User: How does a small helical binder cover a site where greasy side chains sit among amides and acids? It has to bury the former without stranding the latter away from water. The target is an Imm51 family immunity protein from Collimonas.

Target sequence: MENSLETLRNQNCEMSAKIGELEPGLTTDNATFMPFILIDGHCRALVMFDHSMAFKYHVFLERSTEGWSGNGVDWTSLAEVVAAECLCALTEPVAYDSDADLFSARGCRSTLEKLAFQLQAIYRNDDAIRDLMSRVVAVRAVAPVKFDPQESTRALSYQSRRASRM

Starting minibinder: MSREELKEELKEFFKELLELLKEGKKPSKKFSEKFRSIVKELGPGDPEVIVAYRFYVRYYAAYIVSKSR

Structure prediction before any mutation:
């Protein structure tokens, strides 16, 4: 009697009710900046999930010997360069909390919308991704780094943002 | 695996997501990869895939917001 689609729609209603109890006022925009999602609740975030990142792994893996895999940390590296190039240093800062499965950027809504617009355009164009990867590498090469990989990555990212004025 | 079996796995996937949300946990990487595999096999235009993707997005949004409290 009940089909699969109707069952899933009923489960969606049940989950939405439970989410509304746990996080009142949570909204998501998963269309305007697809595949990036703008989340608004007690904080604001721009996110992209691993299933969306997976469609672009092939571009990043062209340079896997340099440590690129196309995960959320890599998209953070790209986003930091985009922010430095396209957003003023005086704008509200963006805080990243990404991992292998998730790209996540927190900030004020106007900043996140500007970032989302740029990242969406880059996502849709493999050559734009390749070009941005090269700019990240060029910025990393300027940094005087003698740290473990995690410290080197963090220090390079900070110095990258300053150096990108050039 | 048949399309009916894949769609039954989607229903179970959402039951588990609701329980994980109540516990403040995210699904394991293997579980997330299983979801991605099912979506790929059924196709992006499948009506049940569209509903399933919307579930996944809402779940993860709630998880991210709850994590930052």
């Amino acid at each position: 009697m009940e089909n699969s689609l109707e069952t899933l729609r009923n489960q969606n209603c049940e989950m939405s009710a439970k989410i509304g109890e746990l996080e009142p006022g949570l909204t998501t925009d998963n269309a305007t900046f697809m595949p990036f999602i703008l989340i608004d609740g007690h904080c604001r975030a721009l996110v992209m999930f691993d299933h969306s990142m997976a469609f672009k792994y092939h571009v990043f893996l062209e340079r896997s010997t340099e440590g690129w895999s196309g995960n959320g940390v890599d998209w953070t590296s790209l986003a930091e360069v985009v922010a430095a190039e396209c957003l003023c240093a005086l704008t509200e800062p963006v805080a990243y909390d990404s991992d292998a499965d998730l790209f996540s950027a927190r900030g004020c809504r106007s900043t996140l919308e500007k970032l989302a617009f740029q990242l969406q355009a880059i996502y849709r164009n493999d050559d734009a991704i390749r070009d941005l990867m090269s700019r990240v590498v060029a910025v990393r090469a300027v940094a005087p780094v003698k740290f473990d990989p995690q410290e080197s990555t963090r220090a390079l990212s900070y110095q990258s943002r300053r150096a990108s004025r050039m | 695996m048949s399309r009916e079996e894949l769609k039954e796995e989607l229903k179970e996937f959402f039951k588990e997501l609701l329980e994980l949300l109540k516990e403040g946990k995210k699904p394991s990487k293997k579980f997330s990869e299983k979801f991605r595999s099912i979506v790929k096999e059924l196709g992006p235009g499948d009506p049940e895939v569209i509903v399933a993707y919307r579930f996944y997005v809402r779940y993860y949004a709630a998880y991210i917001v709850s994590k930052s409290r």

Reply: The binder's first and third helices lie against the target helix carrying Leu8 and Met15, and the third also reaches the strand residues Ile37, Ile39 and Phe49. All structures and binding outcomes here are computed predictions, not measurements.

User: The first trial makes K11T and F14N in helix 1, and E48T and F57's introduction by V57F in helix 3. On the target, the lysine touches Thr7, the phenylalanine Leu8 and the valine Ile37, while the glutamate hydrogen-bonds to Ser4 and the Leu5 backbone. How does binding shift, if at all?

Reply: It shifts sharply upward in the prediction, making this the working design. Binder Asn14 hydrogen-bonds to target Gln11, and Thr11 adds a backbone hydrogen bond there. Binder Phe57 reaches target Asn30 and Ile37, while Thr48 loses the glutamate's bonds. Satisfying Gln11 may help, but no change is isolated.

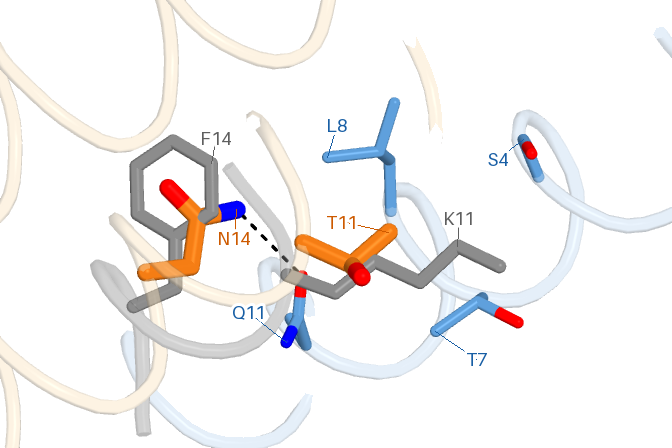
K11T and F14N near target Thr7, Leu8 and Gln11, with old side chains gray, new ones orange and target residues blue. In every panel, a dashed line is a polar contact in that particular model; the description keeps to bonds found in a majority of the models.

User: Binder Arg54 in helix 3 grazes target Asn12, and the terminal Arg69 hydrogen-bonds to the backbone of target Leu22. Is binding impaired by R54S with R69V?

Reply: No, predicted binding is preserved, and the working design stays. The serine hydrogen-bonds to target Asn12, while the valine finds no lasting partner, so gain and loss may cancel.

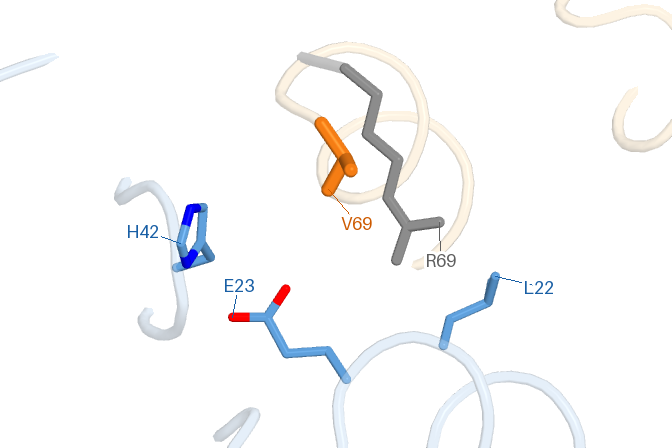
R69V near target Leu22, Glu23 and His42.

User: Binder Thr11 rests on target Thr7 and Leu8. Up, down, or flat: binding after T11I?

Reply: Flat, as modelled, so the change is not adopted. Isoleucine keeps the threonine's contacts and adds target Ser4, apparently too little to matter here.

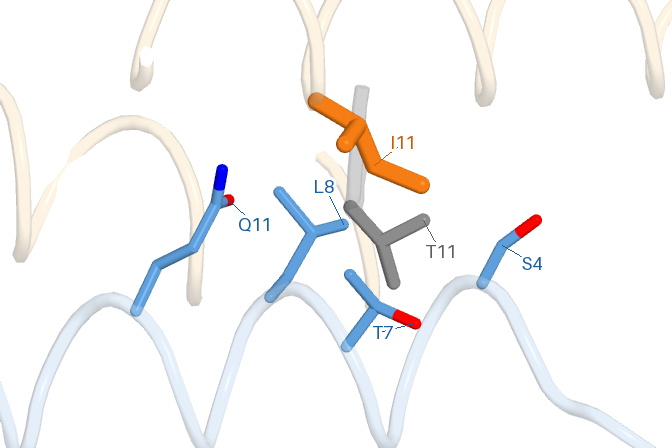
T11I near target Ser4, Thr7, Leu8 and Gln11.

User: In helix 1, binder Glu4 skims target Ser4, and Leu21 touches target Met15 and Lys18. In helix 3, Phe55 covers target Gln11, Asn12 and Met15, and beyond it Arg69 holds target Leu22. How's binding affected by E4Y, L21W, F55T and R69G?

Reply: Very negatively, by prediction, and the set is dropped. The binder cannot be placed reliably, so there are no new contacts to interpret. Losing the phenylalanine ring or crowding in a tryptophan could each be responsible.

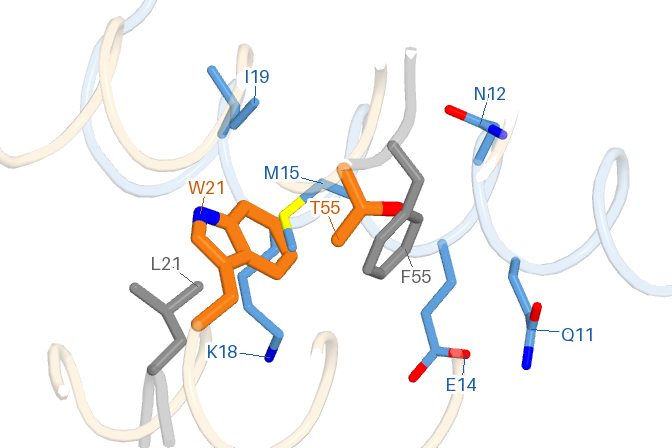
F55T and L21W laid onto the earlier pose, near target Gln11, Asn12, Met15 and Lys18.

User: Binder Lys29 in helix 2 has no regular partner, and Tyr60 in helix 3 lies on target Phe49. Hypothetically, would K29S with Y60M make binding worse or better?

Reply: Better, the prediction says, and both enter the working design. The serine remains out of contact and the methionine still meets target Phe49. Its flexible chain may fit there more easily, though the changes are not separated.

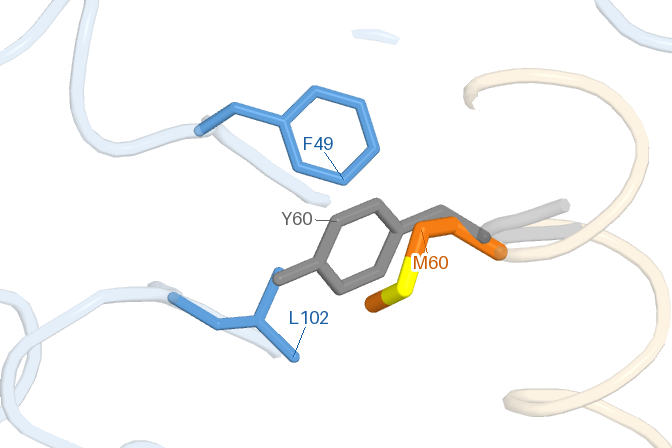
Y60M near target Phe49 and Leu102.

User: Binder Arg69 now forms a salt bridge with target Glu23 and a hydrogen bond with His42. Can you tell me how binding shifts with R69Q?

Reply: Predicted binding shifts steeply downward, so arginine stays. Glutamine only brushes target His42 and, being neutral, cannot replace the salt bridge, which probably explains the loss.

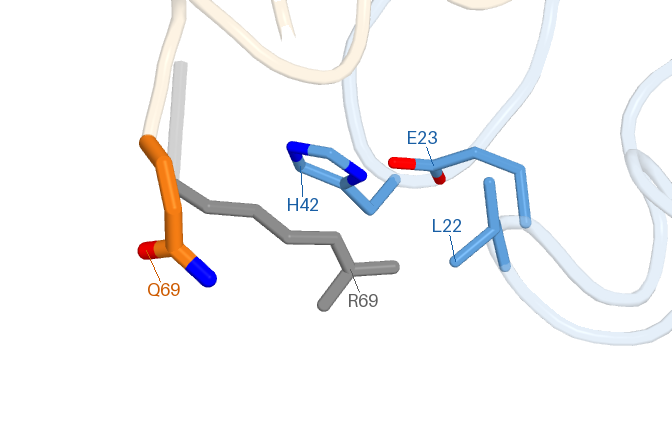
R69Q near target Leu22, Glu23 and His42.

User: Binder Ala61 in helix 3 touches target Ile39. Is binding impaired by A61I?

Reply: Not at all; it's predicted to be enhanced, and the change is kept. Isoleucine spans target Ile19 and Ile39, likely filling hydrophobic space between helix and strand that a methyl group leaves empty.

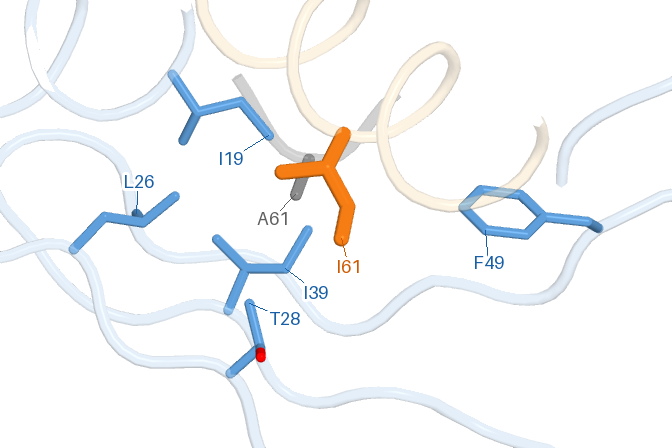
A61I near target Ile19, Thr28, Ile39 and Phe49.

User: Binder Phe57 now leans on target Phe49. Up, down, or flat after F57D?

Reply: Up, as computed, and aspartate joins the working design. It still touches target Phe49 and adds a hydrogen bond to His51. At this border of the hydrophobic patch, a short polar partner for the histidine seems more useful than a ring.

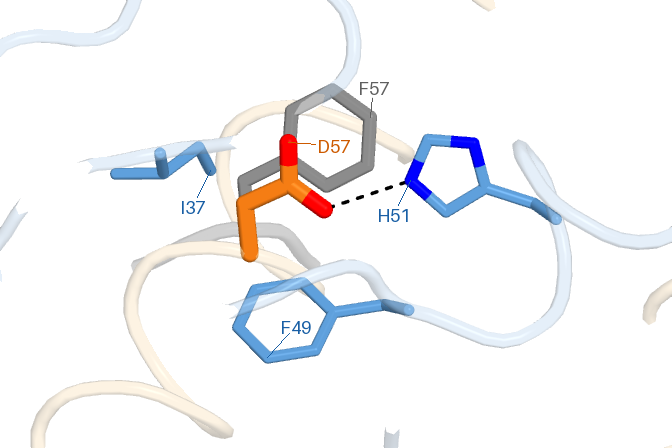
F57D near target Ile37, Phe49 and His51.

User: Binder Lys7 in helix 1 grazes target Ser4. In helix 3, Tyr53 and Tyr56 touch target His51, with Tyr56 also bonding to target Asp50, and Arg58 hydrogen-bonds to target Asn12 and Ser16. How's binding affected by K7I, Y53R, Y56M and R58L?

Reply: It isn't, really, in the prediction, and none is kept. On the target, the isoleucine meets Ser4 and Leu8, the new arginine His51, and the leucine Asn12, Met15 and Ile19. The methionine loses contact. Added packing may offset the missing hydrogen bonds.

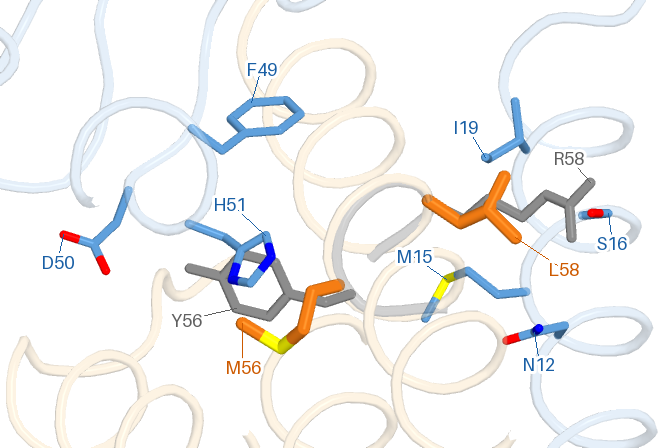
R58L and Y56M near target Asn12, Met15, Asp50 and His51.

User: Binder Thr11 currently touches target Ser4, Thr7 and Leu8, with a backbone hydrogen bond to Gln11. Would T11I make this working design worse or better?

Reply: Better, by prediction, and it is carried forward. Its partners are unchanged, so they don't explain why a formerly neutral change now helps. Elsewhere, binder Arg36 gains contact with target His51 and Ala54; the surrounding design evidently matters.

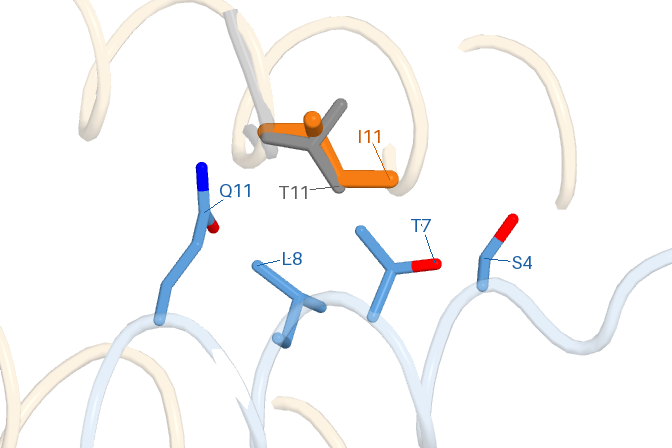
T11I beside target Ser4, Thr7, Leu8 and Gln11.

User: Binder Arg58 hydrogen-bonds to target Asn12 and lies along Met15 and Ile19. How does binding shift, if at all, with R58L alone?

Reply: It doesn't shift in the prediction, and arginine remains. Leucine rests against all three without the hydrogen bond, suggesting that nonpolar packing does much of the work here.

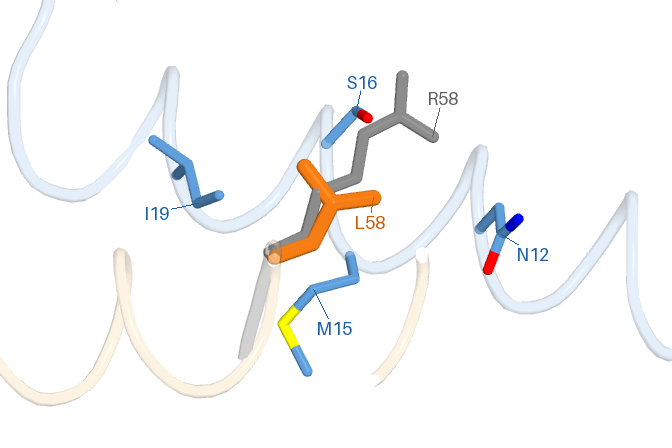
R58L near target Asn12, Met15, Ser16 and Ile19.

User: Binder Ile11 covers target Ser4, Thr7 and Leu8 and has the backbone bond to Gln11. Is binding impaired by I11L?

Reply: Yes, severely impaired, as modelled, so isoleucine stays. Leucine has the same packing partners but loses the bond to target Gln11. Threonine and isoleucine both branch at the beta carbon, and that shape may seat the helix in a way leucine cannot.

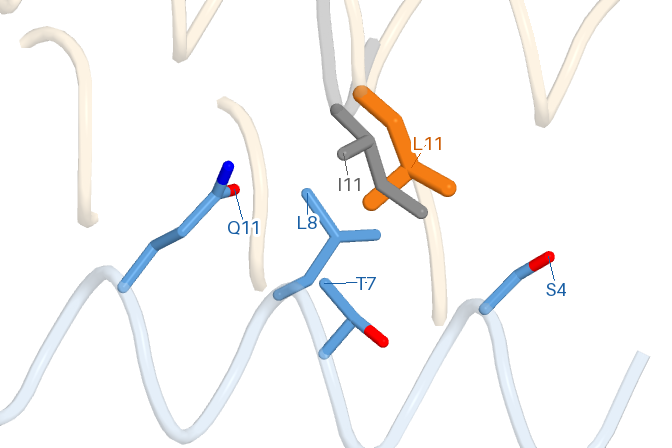
I11L near target Ser4, Thr7, Leu8 and Gln11.

User: Binder Arg69 now only hydrogen-bonds to the backbone of target Leu22. Up, down, or flat after R69Q in this setting?

Reply: Flat, by prediction, leaving the working design as it is. Glutamine makes the same bond. Unlike before, there is no salt bridge with target Glu23 to lose, which plausibly accounts for the difference.

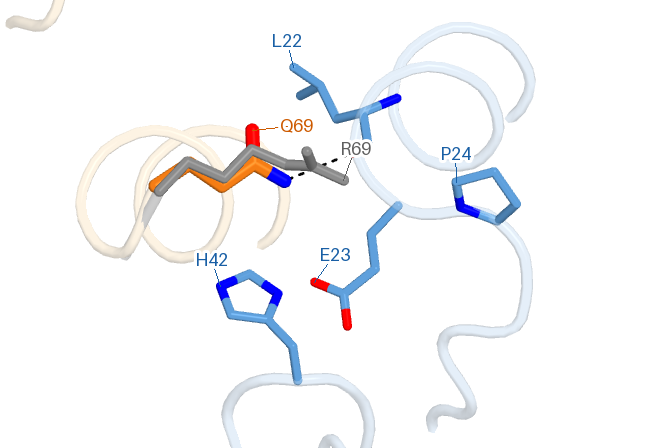
R69Q near target Leu22, Glu23, Pro24 and His42.

User: Take T48E, R54E, D57N and R69Q together. On the target, the threonine skims Leu5 and Leu8, the first arginine touches Asn12, the aspartate bonds to His51, and the terminal arginine bonds to Leu22. How's binding affected?

Reply: Negatively, in the prediction, so all are discarded. Binder Glu48 regains its bonds to target Ser4 and Leu5, and the asparagine and glutamine preserve their predecessors' contacts, but binder Glu54 hardly reaches target Asn12. The added net negative charge may suit this acid-bearing site poorly, though the contacts identify no clear cause.

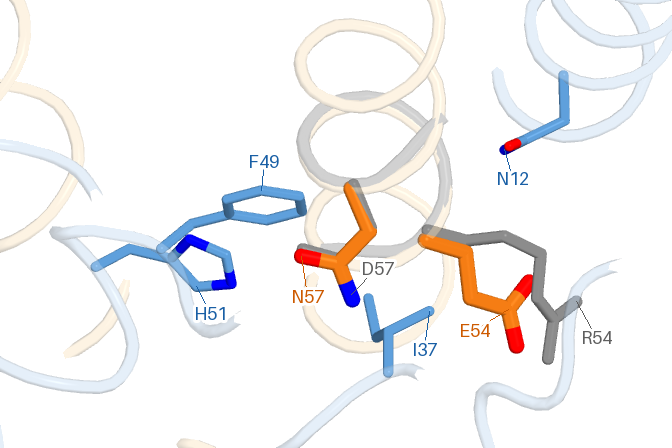
D57N and R54E near target Asn12, Ile37, Phe49 and His51.

User: Binder Arg36 in helix 2 forms a salt bridge with target Asp50, and Met60 touches target Phe49 and Leu102. Binder Arg54 and Arg69 still meet target Asn12 and Leu22. Would R36E, R54K, M60E and R69L make binding worse or better?

Reply: Much worse, as computed, and none is adopted. Binder Glu36 pairs with target Arg162 instead, while Glu60 bonds to target His51 but sits close to Asp50. The lysine and leucine make only faint contact. Trading attraction to target Asp50 for repulsion is a likely contributor.

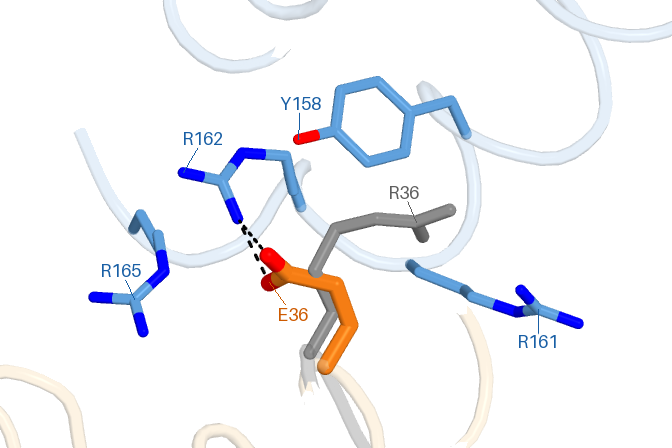
R36E near target Tyr158, Arg161, Arg162 and Arg165, with the old binder laid onto the new pose.

User: Consider L18F in helix 1, S32R in helix 2, V65I in helix 3 and R69M. On the target, the leucine touches Met15 and Lys18, the serine grazes Asp50 and Asp101, the valine covers Leu22, Glu23 and Leu26, and the arginine bonds to Leu22. How does binding shift?

Reply: No shift is predicted, so the working design stands. Binder Arg32 forms salt bridges with both aspartates. The phenylalanine meets target Glu14 and Met15, and the isoleucine and methionine touch Leu22. Packing on target Val47 and Leu102 lessens elsewhere, perhaps cancelling the gain.

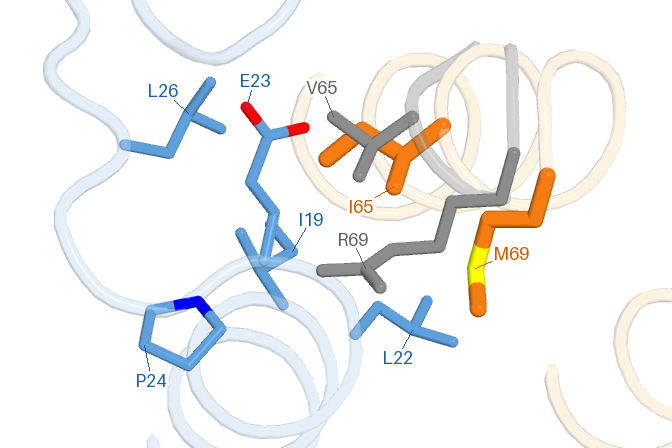
V65I and R69M near target Leu22, Glu23 and Leu26.

User: Binder Lys15 in helix 1 scarcely reaches target Gln11. Is binding impaired by K15S?

Reply: Yes, predicted binding is impaired, and lysine stays. Serine actually gains a hydrogen bond to target Gln11, so the local contacts don't explain the decline.

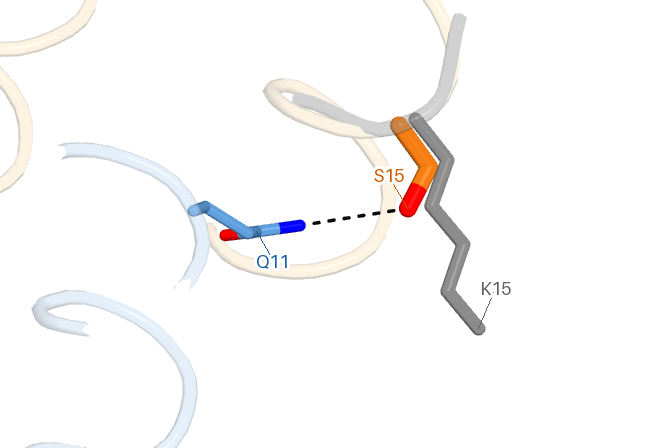
K15S near target Gln11.

User: Binder Arg58 still bonds to target Asn12 and lies on Met15 and Ile19. Up, down, or flat after R58W?

Reply: Down, as modelled, so it is not kept. Tryptophan retains the packing without the hydrogen bond, but leucine gives up that bond harmlessly. Bulk is the likelier problem, especially as binder Ile61 loses contact with target Ile19.

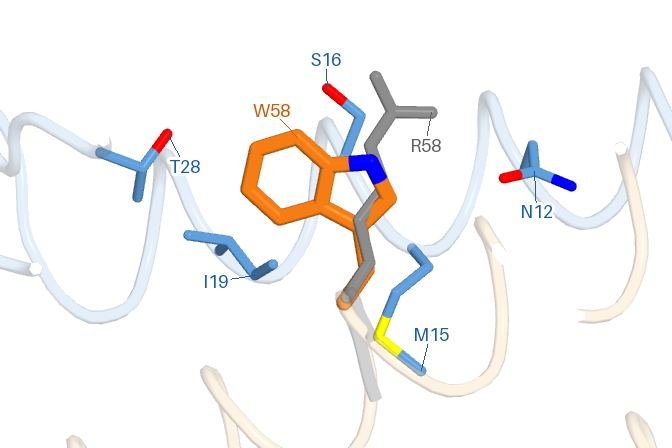
R58W near target Asn12, Met15, Ile19 and Thr28.

User: Binder Phe35 in helix 2 grazes target His51, Tyr56 rests on that histidine, and Arg54 and Arg58 meet target Asn12. How's binding affected by F35Y, R54N, Y56R and R58K?

Reply: Hardly at all, by prediction, and the working design is unchanged. Binder Arg56 pairs with target Asp50, and Lys58 bonds to target Asn12 and Ser16 while preserving the packing. The tyrosine and asparagine make little or no contact. These look like roughly even exchanges.

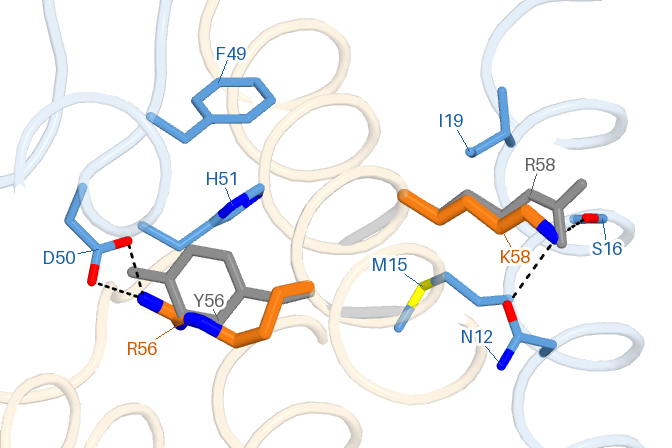
R58K and Y56R near target Asn12, Ser16, Asp50 and His51.

User: Which design comes out best overall?

Reply: The one carrying K11I, F14N, K29S, E48T, V57D, Y60M and A61I, which is predicted to bind far better than the start.

Final sequence: MSREELKEELIEFNKELLELLKEGKKPSSKFSEKFRSIVKELGPGDPTVIVAYRFYDRYMIAYIVSKSR

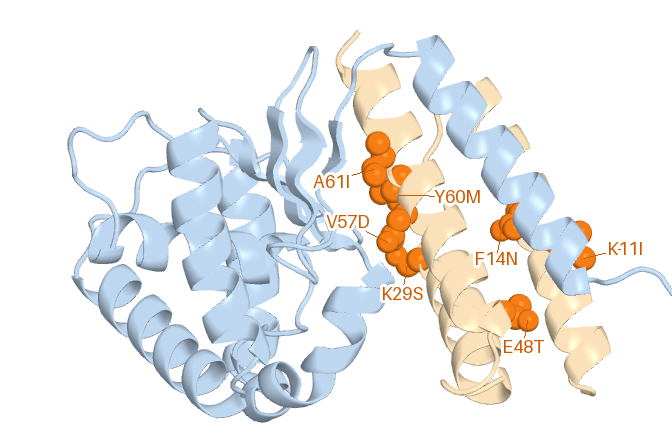
The final complex, with the target pale blue, the binder pale orange and side chains that differ from the start as orange spheres.

User: What does this target want from a binder?

Reply: The predictions favor a hydrophobic face on helix 3. Binder Phe55 lies on target Met15, Met60 on target Phe49 and Leu102, and Ile61, whose benefit is shown on its own, between target Ile19 and Ile39. Binder position 58 accepts arginine, leucine or, alongside other changes, lysine. On helix 1, they favor beta-branched isoleucine at position 11.

Around that core, they favor matched polar partners: binder Asn14 for target Gln11, binder Asp57 for target His51, and binder Arg36 for target Asp50, although only the aspartate is tested alone. Arginine at binder position 69 appears important when it pairs with target Glu23.

They disfavor leucine at binder position 11, tryptophan at 58 and serine at 15. Less certainly, since those changes come in groups, they argue against acids at 36 and 60 and against removing the ring at 55. An extra hydrogen bond or salt bridge does not by itself ensure stronger predicted binding.